The binder covers a mostly helical face of its target, a protein from Alphaproteobacteria annotated as a phosphopantetheine attachment site. This surface has a hydrophobic middle, with polar and charged side chains around its rim.

Target sequence: MPAHDLTPRRCWDALLEAVTEILDDLGEEPGDMTRQTQINADLGLSSVEAIHLAITLENRLHIALRFEDLAVRDGDYVDDLALGEIHDFVLKSADIAVEAE

Starting binder, a 93-residue minibinder: SSKDKDDEEEDPMALLELLMIFRLARENGDPEADRISQMAQDGFRNNRKEMRRESKLPRAIAELLREILENAPGLSPKVKKRIRRLIRRLEEQ

Co-folded model of the target and the binder:
């Protein structure tokens, strides 16, 4: 199999699948997930789940994520991350040309 | 790196070093790189309850990293050294 052709839609689907699996482990239903959904405030995910999510995405999408560039500002974790911010970061990290679809 | 006292922020840096370790293994071409990433995912899944408890999280991650060291002997010495350093930081929490 050739490497997966990564598109913004494929990355979004992978993000939602990974988040859904983590929530299932927590016994929680994801509800409606949008670009504005915040992983801590809306989904109850902690910093370790964010790391789990990043590792999952790296492995499944075969990309390298410098997640510290997204999650840390001035030596502190950001308060929260929206799924759209994570998606945008994945596309940037994978060097995917973002053409609004 | 300098240690100023605004906050003791080593926990955030320690956990993010986990991601840097896996990235290093991939960039290095280590044959174990994909396997250790999968072991980490399995570890997070298998230890969900401990991972949810903030007081247990550093130790749960350290135990995962020890399992990686025991079961991924093909990791380069540099990657192993960083894993051991991260374990120490987490267990000193």
């Amino acid at each position: 199999m050739p490497a997966h052709d990564l598109t913004p839609r494929r990355c979004w689907d992978a993000l939602l699948e990974a988040v859904t699996e983590i929530l299932d482990d927590l016994g929680e239903e994801p509800g409606d997930m949008t670009r504005q959904t915040q992983i801590n405030a809306d989904l109850g995910l902690s910093s370790v789940e964010a790391i789990h999510l990043a590792i999952t995405l790296e492995n499944r999408l075969h990309i390298a994520l410098r997640f510290e560039d997204l999650a840390v500002r001035d030596g502190d974790y950001v308060d929260d991350l929206a799924l759209g911010e994570i998606h945008d970061f994945v596309l940037k990290s994978a060097d995917i040309a973002v053409e609004a679809e | 790196s300098s240690k100023d006292k605004d906050d003791e922020e080593e926990d955030p840096m320690a956990l993010l070093e986990l991601l840097m370790i896996f990235r290093l293994a991939r960039e290095n071409g280590d044959p174990e790189a994909d396997r250790i990433s999968q072991m980490a995912q399995d570890g997070f899944r298998n230890n969900r309850k401990e991972m949810r408890r903030e007081s247990k999280l550093p130790r749960a991650i350290a135990e995962l990293l020890r399992e990686i060291l025991e079961n991924a002997p093909g990791l380069s010495p540099k990657v192993k050294k960083r894993i051991r350093r991260l374990i120490r930081r987490l267990e000193e929490q």

The target's Val48, Ile51, Ile55 and Phe67 form the middle, with Asp25 and Glu49 on one side and Glu58, Glu68 and Tyr77 on the other. The binder meets them mainly with its first two helices, and every edit is made to the binder. All structures and binding effects described here come from a predictive model, not from experiments.

What happens with p.Pro12Ile and p.Gln38Phe? In the starting design, Pro12 in the first helix rests on the target's Tyr77 and hydrogen-bonds to it through the backbone, while Gln38 in the second helix hydrogen-bonds to the target's Asn59.

Prediction: The modelled interaction gets stronger, and this variant becomes the running best. Ile12 and Phe38 lie against the same partners without those hydrogen bonds, and the binder's Gln41 now bonds to Asn59. Added nonpolar contact may help, though neither edit can be credited alone.

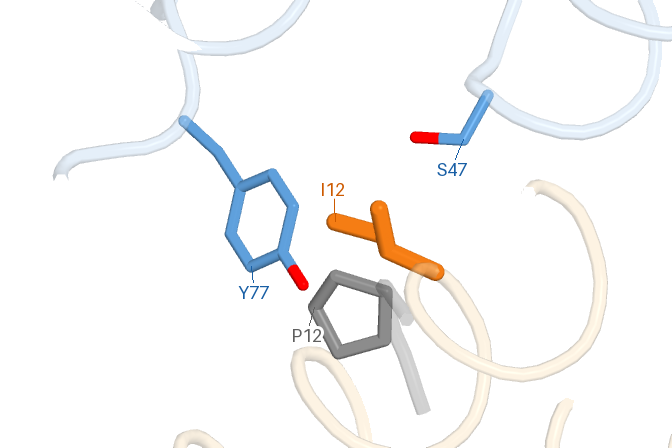
The edit p.Pro12Ile near the target's Ser47 and Tyr77, with the old side chain gray, the new one orange and target residues blue. Dashes in these pictures mark polar contacts in a single prediction; the text follows the consensus of the predictions, so the two can differ.

How does the binder respond to p.Leu15Tyr and p.Ser37Trp? Leu15 sits against the target's Ser47, Val48 and Ile51, and the backbone of Ser37 hydrogen-bonds to the target's Asn59.

Prediction: The pair is strongly disfavored by the calculation and is dropped. No reliable bound arrangement emerges, perhaps because one or both aromatic rings lack room.

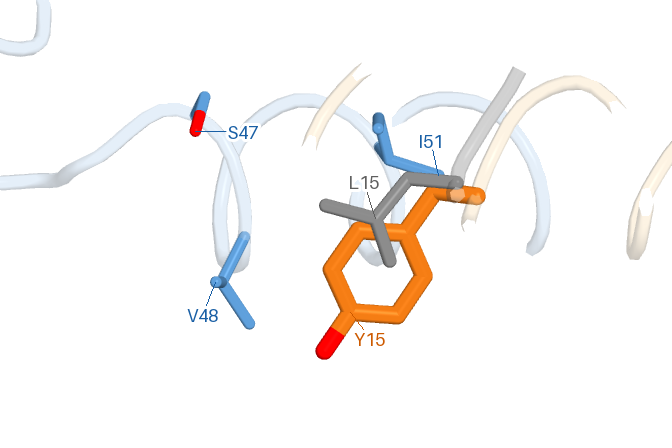
The edit p.Leu15Tyr beside the target's Ser47, Val48 and Ile51.

What about p.Met13Glu, p.Met20Ser, p.Met51Pro and p.Leu57Ala? On the target, Met13 grazes Tyr77, Met20 leans on Glu68, and Met51 brushes Val48, which also supports Leu57 from the binder's third helix.

Prediction: Predicted affinity decreases sharply, so the running best stands. Glu13 settles against Tyr77, but Ser20 and Pro51 make no lasting contact and Ala57 hardly reaches Val48. Lost packing and a proline within the second helix are both plausible causes.

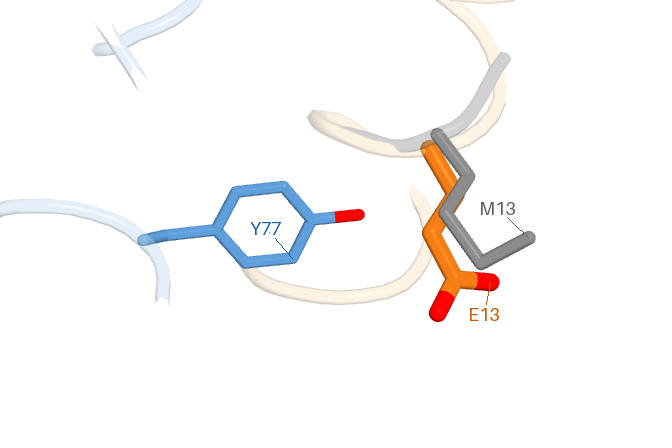
The edit p.Met13Glu next to the target's Tyr77.

Does p.Arg45Ser matter? In the running best, this second-helix arginine only skims the target's Asp25 and His52.

Prediction: The edit is predicted to be harmless, with no clear gain, and is not carried forward. Ser45 hydrogen-bonds to Asp25, so a short polar side chain seems to serve about as well as a long, loosely engaged one.

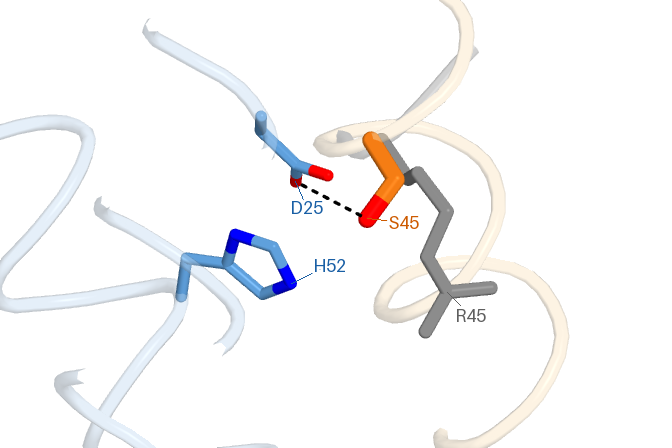
The edit p.Arg45Ser with the target's Asp25 and His52.

What follows from p.Phe22Leu, at a first-helix position whose ring makes only glancing contact with the target's Ile55?

Prediction: Predicted affinity increases greatly, giving a new running best. Leu22 nestles against Ile55, the binder's Leu19 gains contact with the target's Ala54, and the binder's Gln41 forms a backbone hydrogen bond to the target's His52. The smaller, more adaptable side chain probably lets both helices seat better.

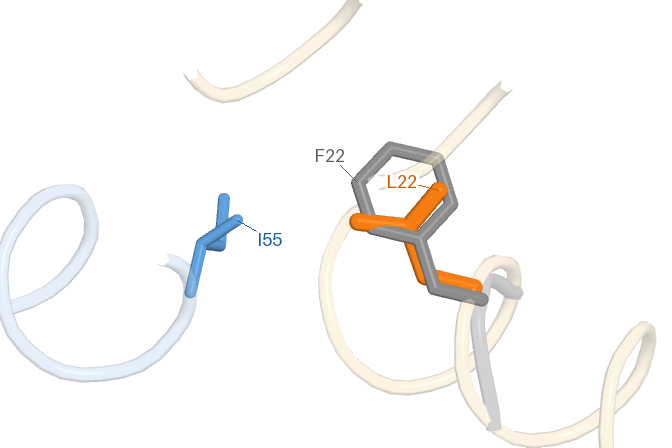
The edit p.Phe22Leu beside the target's Ile55.

How does p.Gln41Gly fare? Gln41, in the second helix, rests on the target's Thr56, hydrogen-bonds to Thr56 and Asn59, and has that backbone bond to His52.

Prediction: The modelled interaction gets weaker, and glutamine stays. Gly41 retains only the backbone bond. The lost side-chain contacts likely account for this, although glycine also tends to loosen helices.

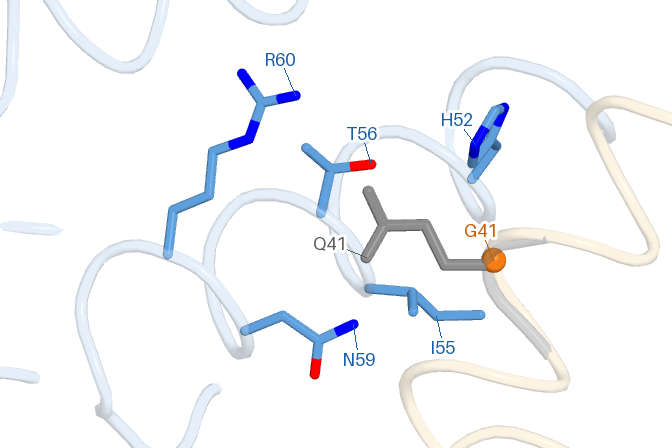
The edit p.Gln41Gly among the target's His52, Ile55, Thr56, Asn59 and Arg60.

What do p.Leu15Asn, p.Leu22Phe, p.Arg48Met and p.Arg52Phe do together? Leu15 touches the target's Ser47, Val48 and Ile51, and Leu22 its Ile55. Both arginines lie along the target's Leu26 and form salt bridges to its Glu49, with Arg48 also engaging Asp25 and His52.

Prediction: This set is predicted to be very harmful and is discarded. The model cannot place the binder with confidence. Removing positive charge opposite an acidic patch is a likely cost, but the variant also makes position 15 polar and undoes the favorable edit at 22.

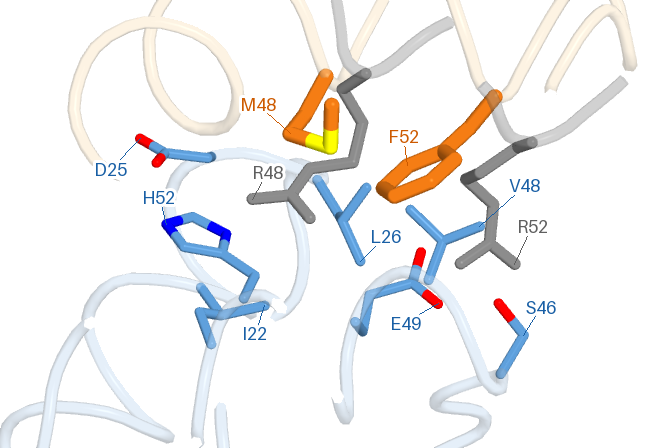
The edits p.Arg48Met and p.Arg52Phe near the target's Asp25, Leu26, Glu49 and His52.

Where do p.Leu15Phe, p.Leu19Gln, p.Gln41Glu and p.Phe44Ile lead? On the target, Leu15 meets Ser47, Val48 and Ile51; Leu19 meets Ile51, Ala54, Ile55 and Phe67; Gln41 bonds to His52, Thr56 and Asn59; and Phe44 spans Val48, Ile51, His52 and Ile55.

Prediction: The modelled interaction gets much weaker, and none of these edits is kept. The binder's position becomes uncertain. A polar amide at 19 and a smaller side chain at 44 may cover the hydrophobic middle poorly, though their effects cannot be separated from the rest.

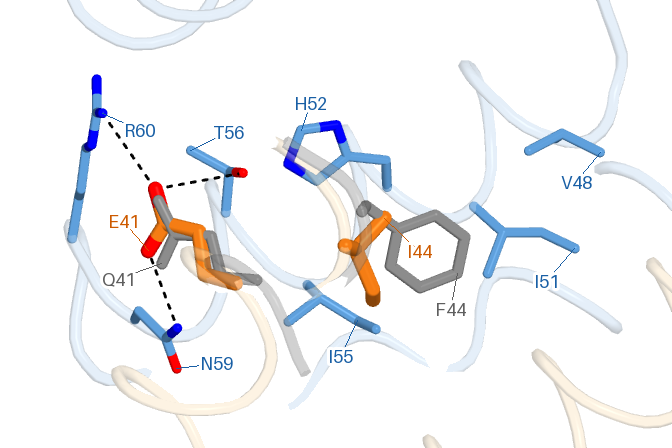
The edits p.Gln41Glu and p.Phe44Ile along the target helix bearing Val48, His52, Ile55 and Asn59.

What if two leucines become aromatic, through p.Leu19Phe and p.Leu57Tyr? Leu19 lies among the target's Ile51, Ala54, Ile55 and Phe67, and Leu57 against its Val48.

Prediction: Predicted affinity decreases steeply, leaving the running best unchanged. Phe19 gives up Ile51 but reaches the target's Glu58 and Leu65, while Tyr57 stays on Val48. These contacts do not explain so large a loss, and either edit could be responsible.

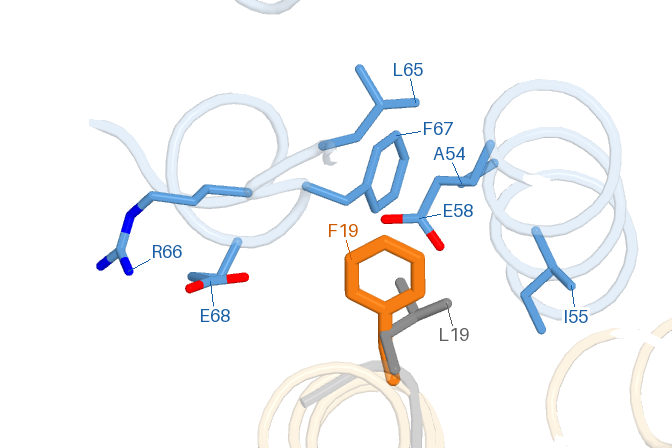
The edit p.Leu19Phe among the target's Ala54, Ile55, Glu58, Leu65 and Phe67.

How do p.Leu16Phe, p.Leu19Tyr, p.Phe38Tyr and p.Arg45Ser compare? On the target, Leu16 touches Glu68 and Tyr77, Leu19 touches Ile51, Ala54, Ile55 and Phe67, Phe38 leans on Asn59, and Arg45 now rests on Asp25.

Prediction: The combination is favored by the calculation, and all four edits enter the running best. Phe16 extends to the target's Ile51, Phe67 and Ala71. Tyr19 hydrogen-bonds to the target's Glu58 and the backbone of its Leu65 and Phe67, Tyr38 to the backbone of Asn59, and Ser45 to Asp25. The binder's Arg23 loses its bond to Leu65, and Gln41 its bond to Thr56. Phe16 may cover Ile51 as position 19 leaves it, while the Tyr19 hydroxyl satisfies polar groups that phenylalanine cannot. No single edit is shown to cause the gain.

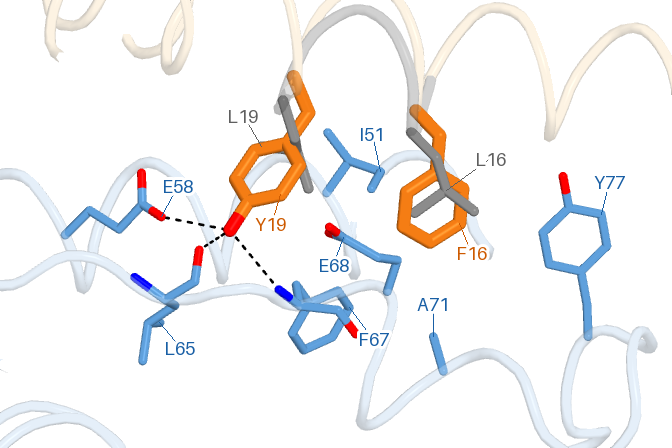
The edits p.Leu19Tyr and p.Leu16Phe with the target's Ile51, Glu58, Leu65, Phe67, Ala71 and Tyr77.

What is the effect of p.Arg23Ile, p.Gln41Lys, p.Ser45Asn and p.Arg52Gln? Arg23 forms a salt bridge with the target's Glu68, close against its like-charged Arg66. Gln41 engages the target's His52, Thr56 and Asn59, Ser45 its Asp25, and Arg52 its Leu26, Glu49 and Gly44 backbone.

Prediction: The calculation strongly disfavors this variant, so it is set aside. No dependable complex is found. Losing salt bridges at both rims may outweigh any relief from repulsion near Arg66.

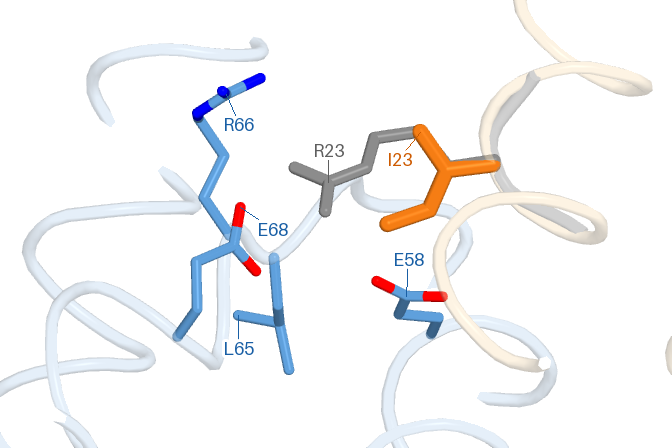
The edit p.Arg23Ile, with the variant overlaid on the earlier design's pose, near the target's Glu58, Leu65, Arg66 and Glu68.

What comes of p.Phe16Val, p.Gln41Trp, p.Phe44Trp and p.Arg48Gln? Phe16 stretches from the target's Ile51 to its Tyr77, and Phe44 from its Val48 to Ile55. Gln41 contacts the target's His52, Thr56 and Asn59, while Arg48 pairs with its Asp25 and Glu49.

Prediction: Predicted affinity decreases heavily, and the running best holds. With no trustworthy placement, the reasons are guesses: valine may leave a gap, the tryptophans may crowd the target helix, and glutamine cannot make salt bridges.

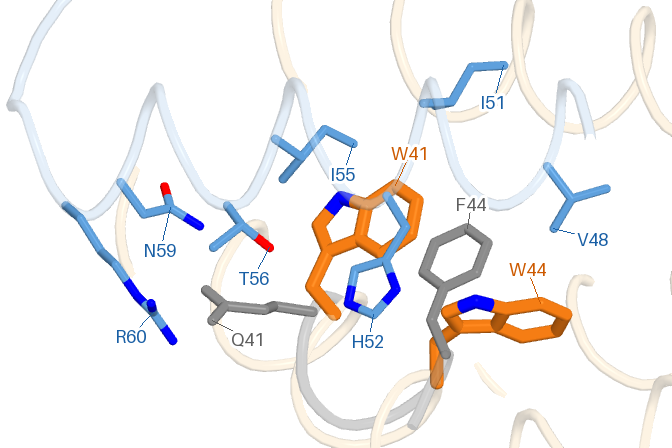
The edits p.Gln41Trp and p.Phe44Trp facing the target's Val48, His52, Ile55, Thr56 and Asn59.

How does the interface take p.Ile12Val, p.Arg23Asp, p.Glu27Tyr and p.Leu57Phe? On the target, Ile12 touches Tyr77, Arg23 lies by Arg66 and pairs with Glu68, Glu27 grazes Arg66, and Leu57 meets Val48.

Prediction: The modelled interaction gets far weaker, and the edits are dropped. Val12 keeps Tyr77, but Tyr27 and Phe57 find no stable partner. Asp23 sits near the target's Glu58 and Glu68, so repulsion in place of a salt bridge probably contributes.

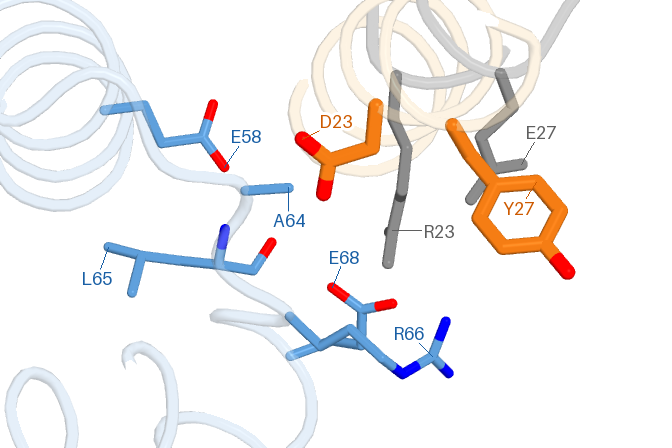
The edits p.Arg23Asp and p.Glu27Tyr near the target's Glu58, Arg66 and Glu68.

What about p.Glu9Arg, p.Phe16Tyr, p.Ala40Arg and p.Gln41Met? Glu9 and Ala40 lightly brush the target's Tyr77 and Ile55, respectively. Phe16 lies among the target's Ile51, Phe67, Glu68, Ala71 and Tyr77, and Gln41 contacts its His52, Thr56 and Asn59.

Prediction: Together they are predicted to be severely harmful and are not retained. The model settles on no convincing complex. A hydroxyl at 16 or a long charged side chain at 40 may suit the hydrophobic middle badly, and methionine lacks glutamine's hydrogen-bonding amide.

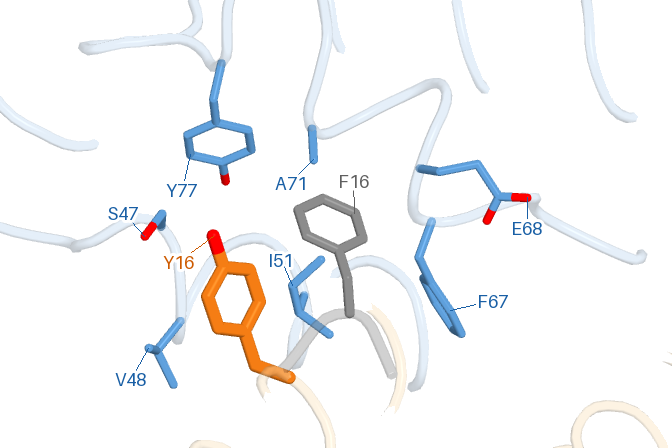
The edit p.Phe16Tyr among the target's Ile51, Phe67, Glu68, Ala71 and Tyr77.

What does p.Glu9Arg do alone, reversing a charge early in the first helix that scarcely meets the target's Tyr77?

Prediction: Predicted affinity is essentially unchanged, and Glu9 stays. Arg9 forms a salt bridge with the target's Asp76, but such a peripheral pair may add little in water. This suggests that the previous loss comes mainly from the other edits.

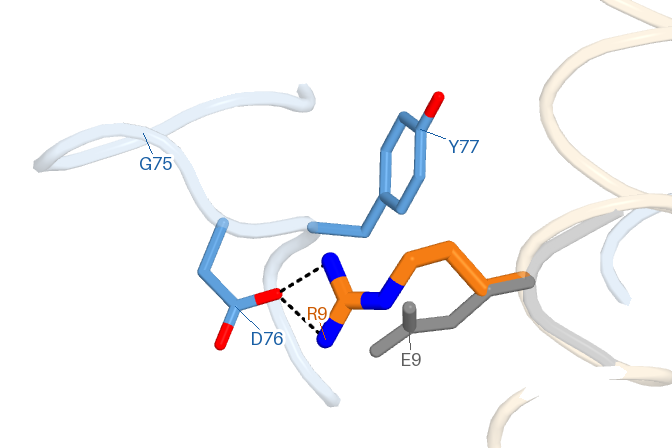
The edit p.Glu9Arg near the target's Gly75, Asp76 and Tyr77.

How do p.Tyr19Leu and p.Gln41Gly fare together? Tyr19 lies on the target's Ala54, Ile55 and Phe67 and hydrogen-bonds to its Glu58 and nearby backbone, while Gln41 contacts its His52, Thr56 and Asn59.

Prediction: The pair is disfavored by the calculation and is not adopted. Leu19 touches the target's Ile51, Ile55 and Phe67 without hydrogen bonds, and Gly41 keeps only its backbone bond to His52. Since Gly41 is unfavorable alone in the earlier variant, this does not establish the value of Tyr19.

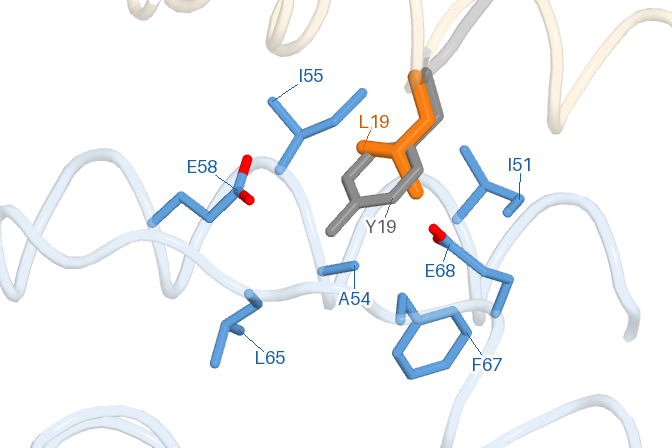
The edit p.Tyr19Leu with the target's Ile51, Ala54, Ile55, Glu58 and Phe67.

What results from p.Leu22Val, p.Gln41Arg, p.Ser45Leu and p.Leu57Trp? On the target, Leu22 meets Ile55, Gln41 engages His52, Thr56 and Asn59, Ser45 bonds to Asp25, and Leu57 rests on Val48.

Prediction: The modelled interaction gets considerably weaker, and the running best remains. The binding arrangement is unresolved. Valine may fall short of Ile55, leucine cannot hydrogen-bond to Asp25 through its side chain, and arginine or tryptophan may be too bulky.

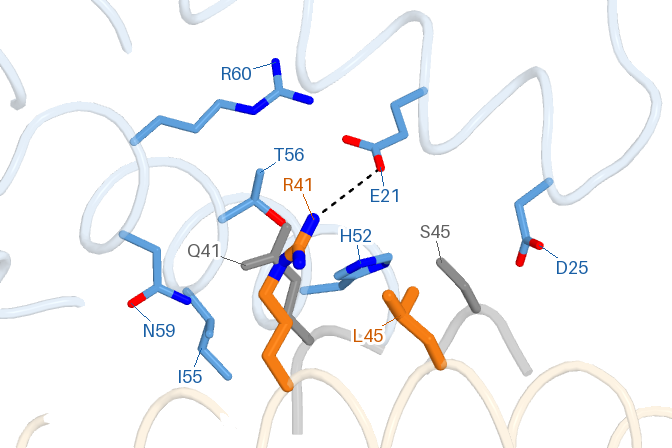
The edits p.Gln41Arg and p.Ser45Leu near the target's Asp25, His52, Thr56, Asn59 and Arg60.

The best design overall carries p.Pro12Ile, p.Leu16Phe, p.Leu19Tyr, p.Phe22Leu, p.Gln38Tyr and p.Arg45Ser. Its predicted binding is much stronger than that of the start, and its interface is modelled with confidence.

Its sequence: SSKDKDDEEEDIMALFELYMILRLARENGDPEADRISYMAQDGFSNNRKEMRRESKLPRAIAELLREILENAPGLSPKVKKRIRRLIRRLEEQ

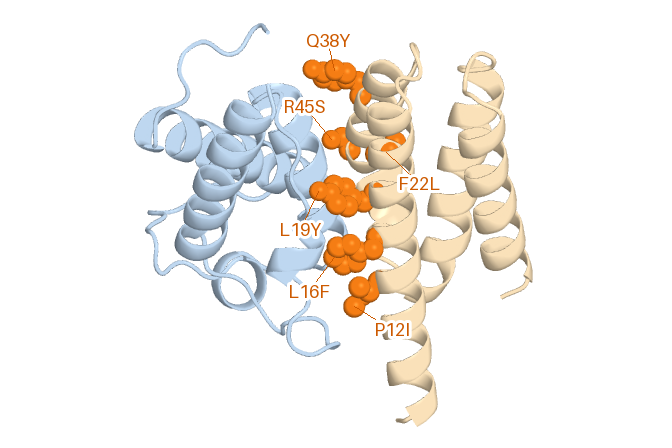
The whole final complex, with the target pale blue, the binder pale orange and side chains that differ from the start as orange spheres.

The predictions favor a binder that covers the target's Val48, Ile51, Ile55 and Phe67 with well-fitted hydrophobic side chains, here Leu15, Phe16, Tyr19, Leu22, Phe44 and Leu57. Single edits give the clearest evidence: leucine is much preferred to phenylalanine at binder position 22, and glutamine to glycine at 41, facing the target's Thr56 and Asn59. Positions 9 and 45 tolerate the swaps tested singly.

At the rim, the favored design sets Arg48 and Arg52 against the target's Asp25 and Glu49, Arg23 against its Glu68, and Arg26 against its Glu58. Tyrosines at binder positions 19 and 38 combine packing with hydrogen bonds, and Ile12 rests on the target's Tyr77. On the less certain evidence of combined edits, the predictions argue against removing the arginines at 23, 48 or 52, placing aromatic rings at 15 or 57, putting small polar groups in the hydrophobic middle, or introducing proline into the second helix.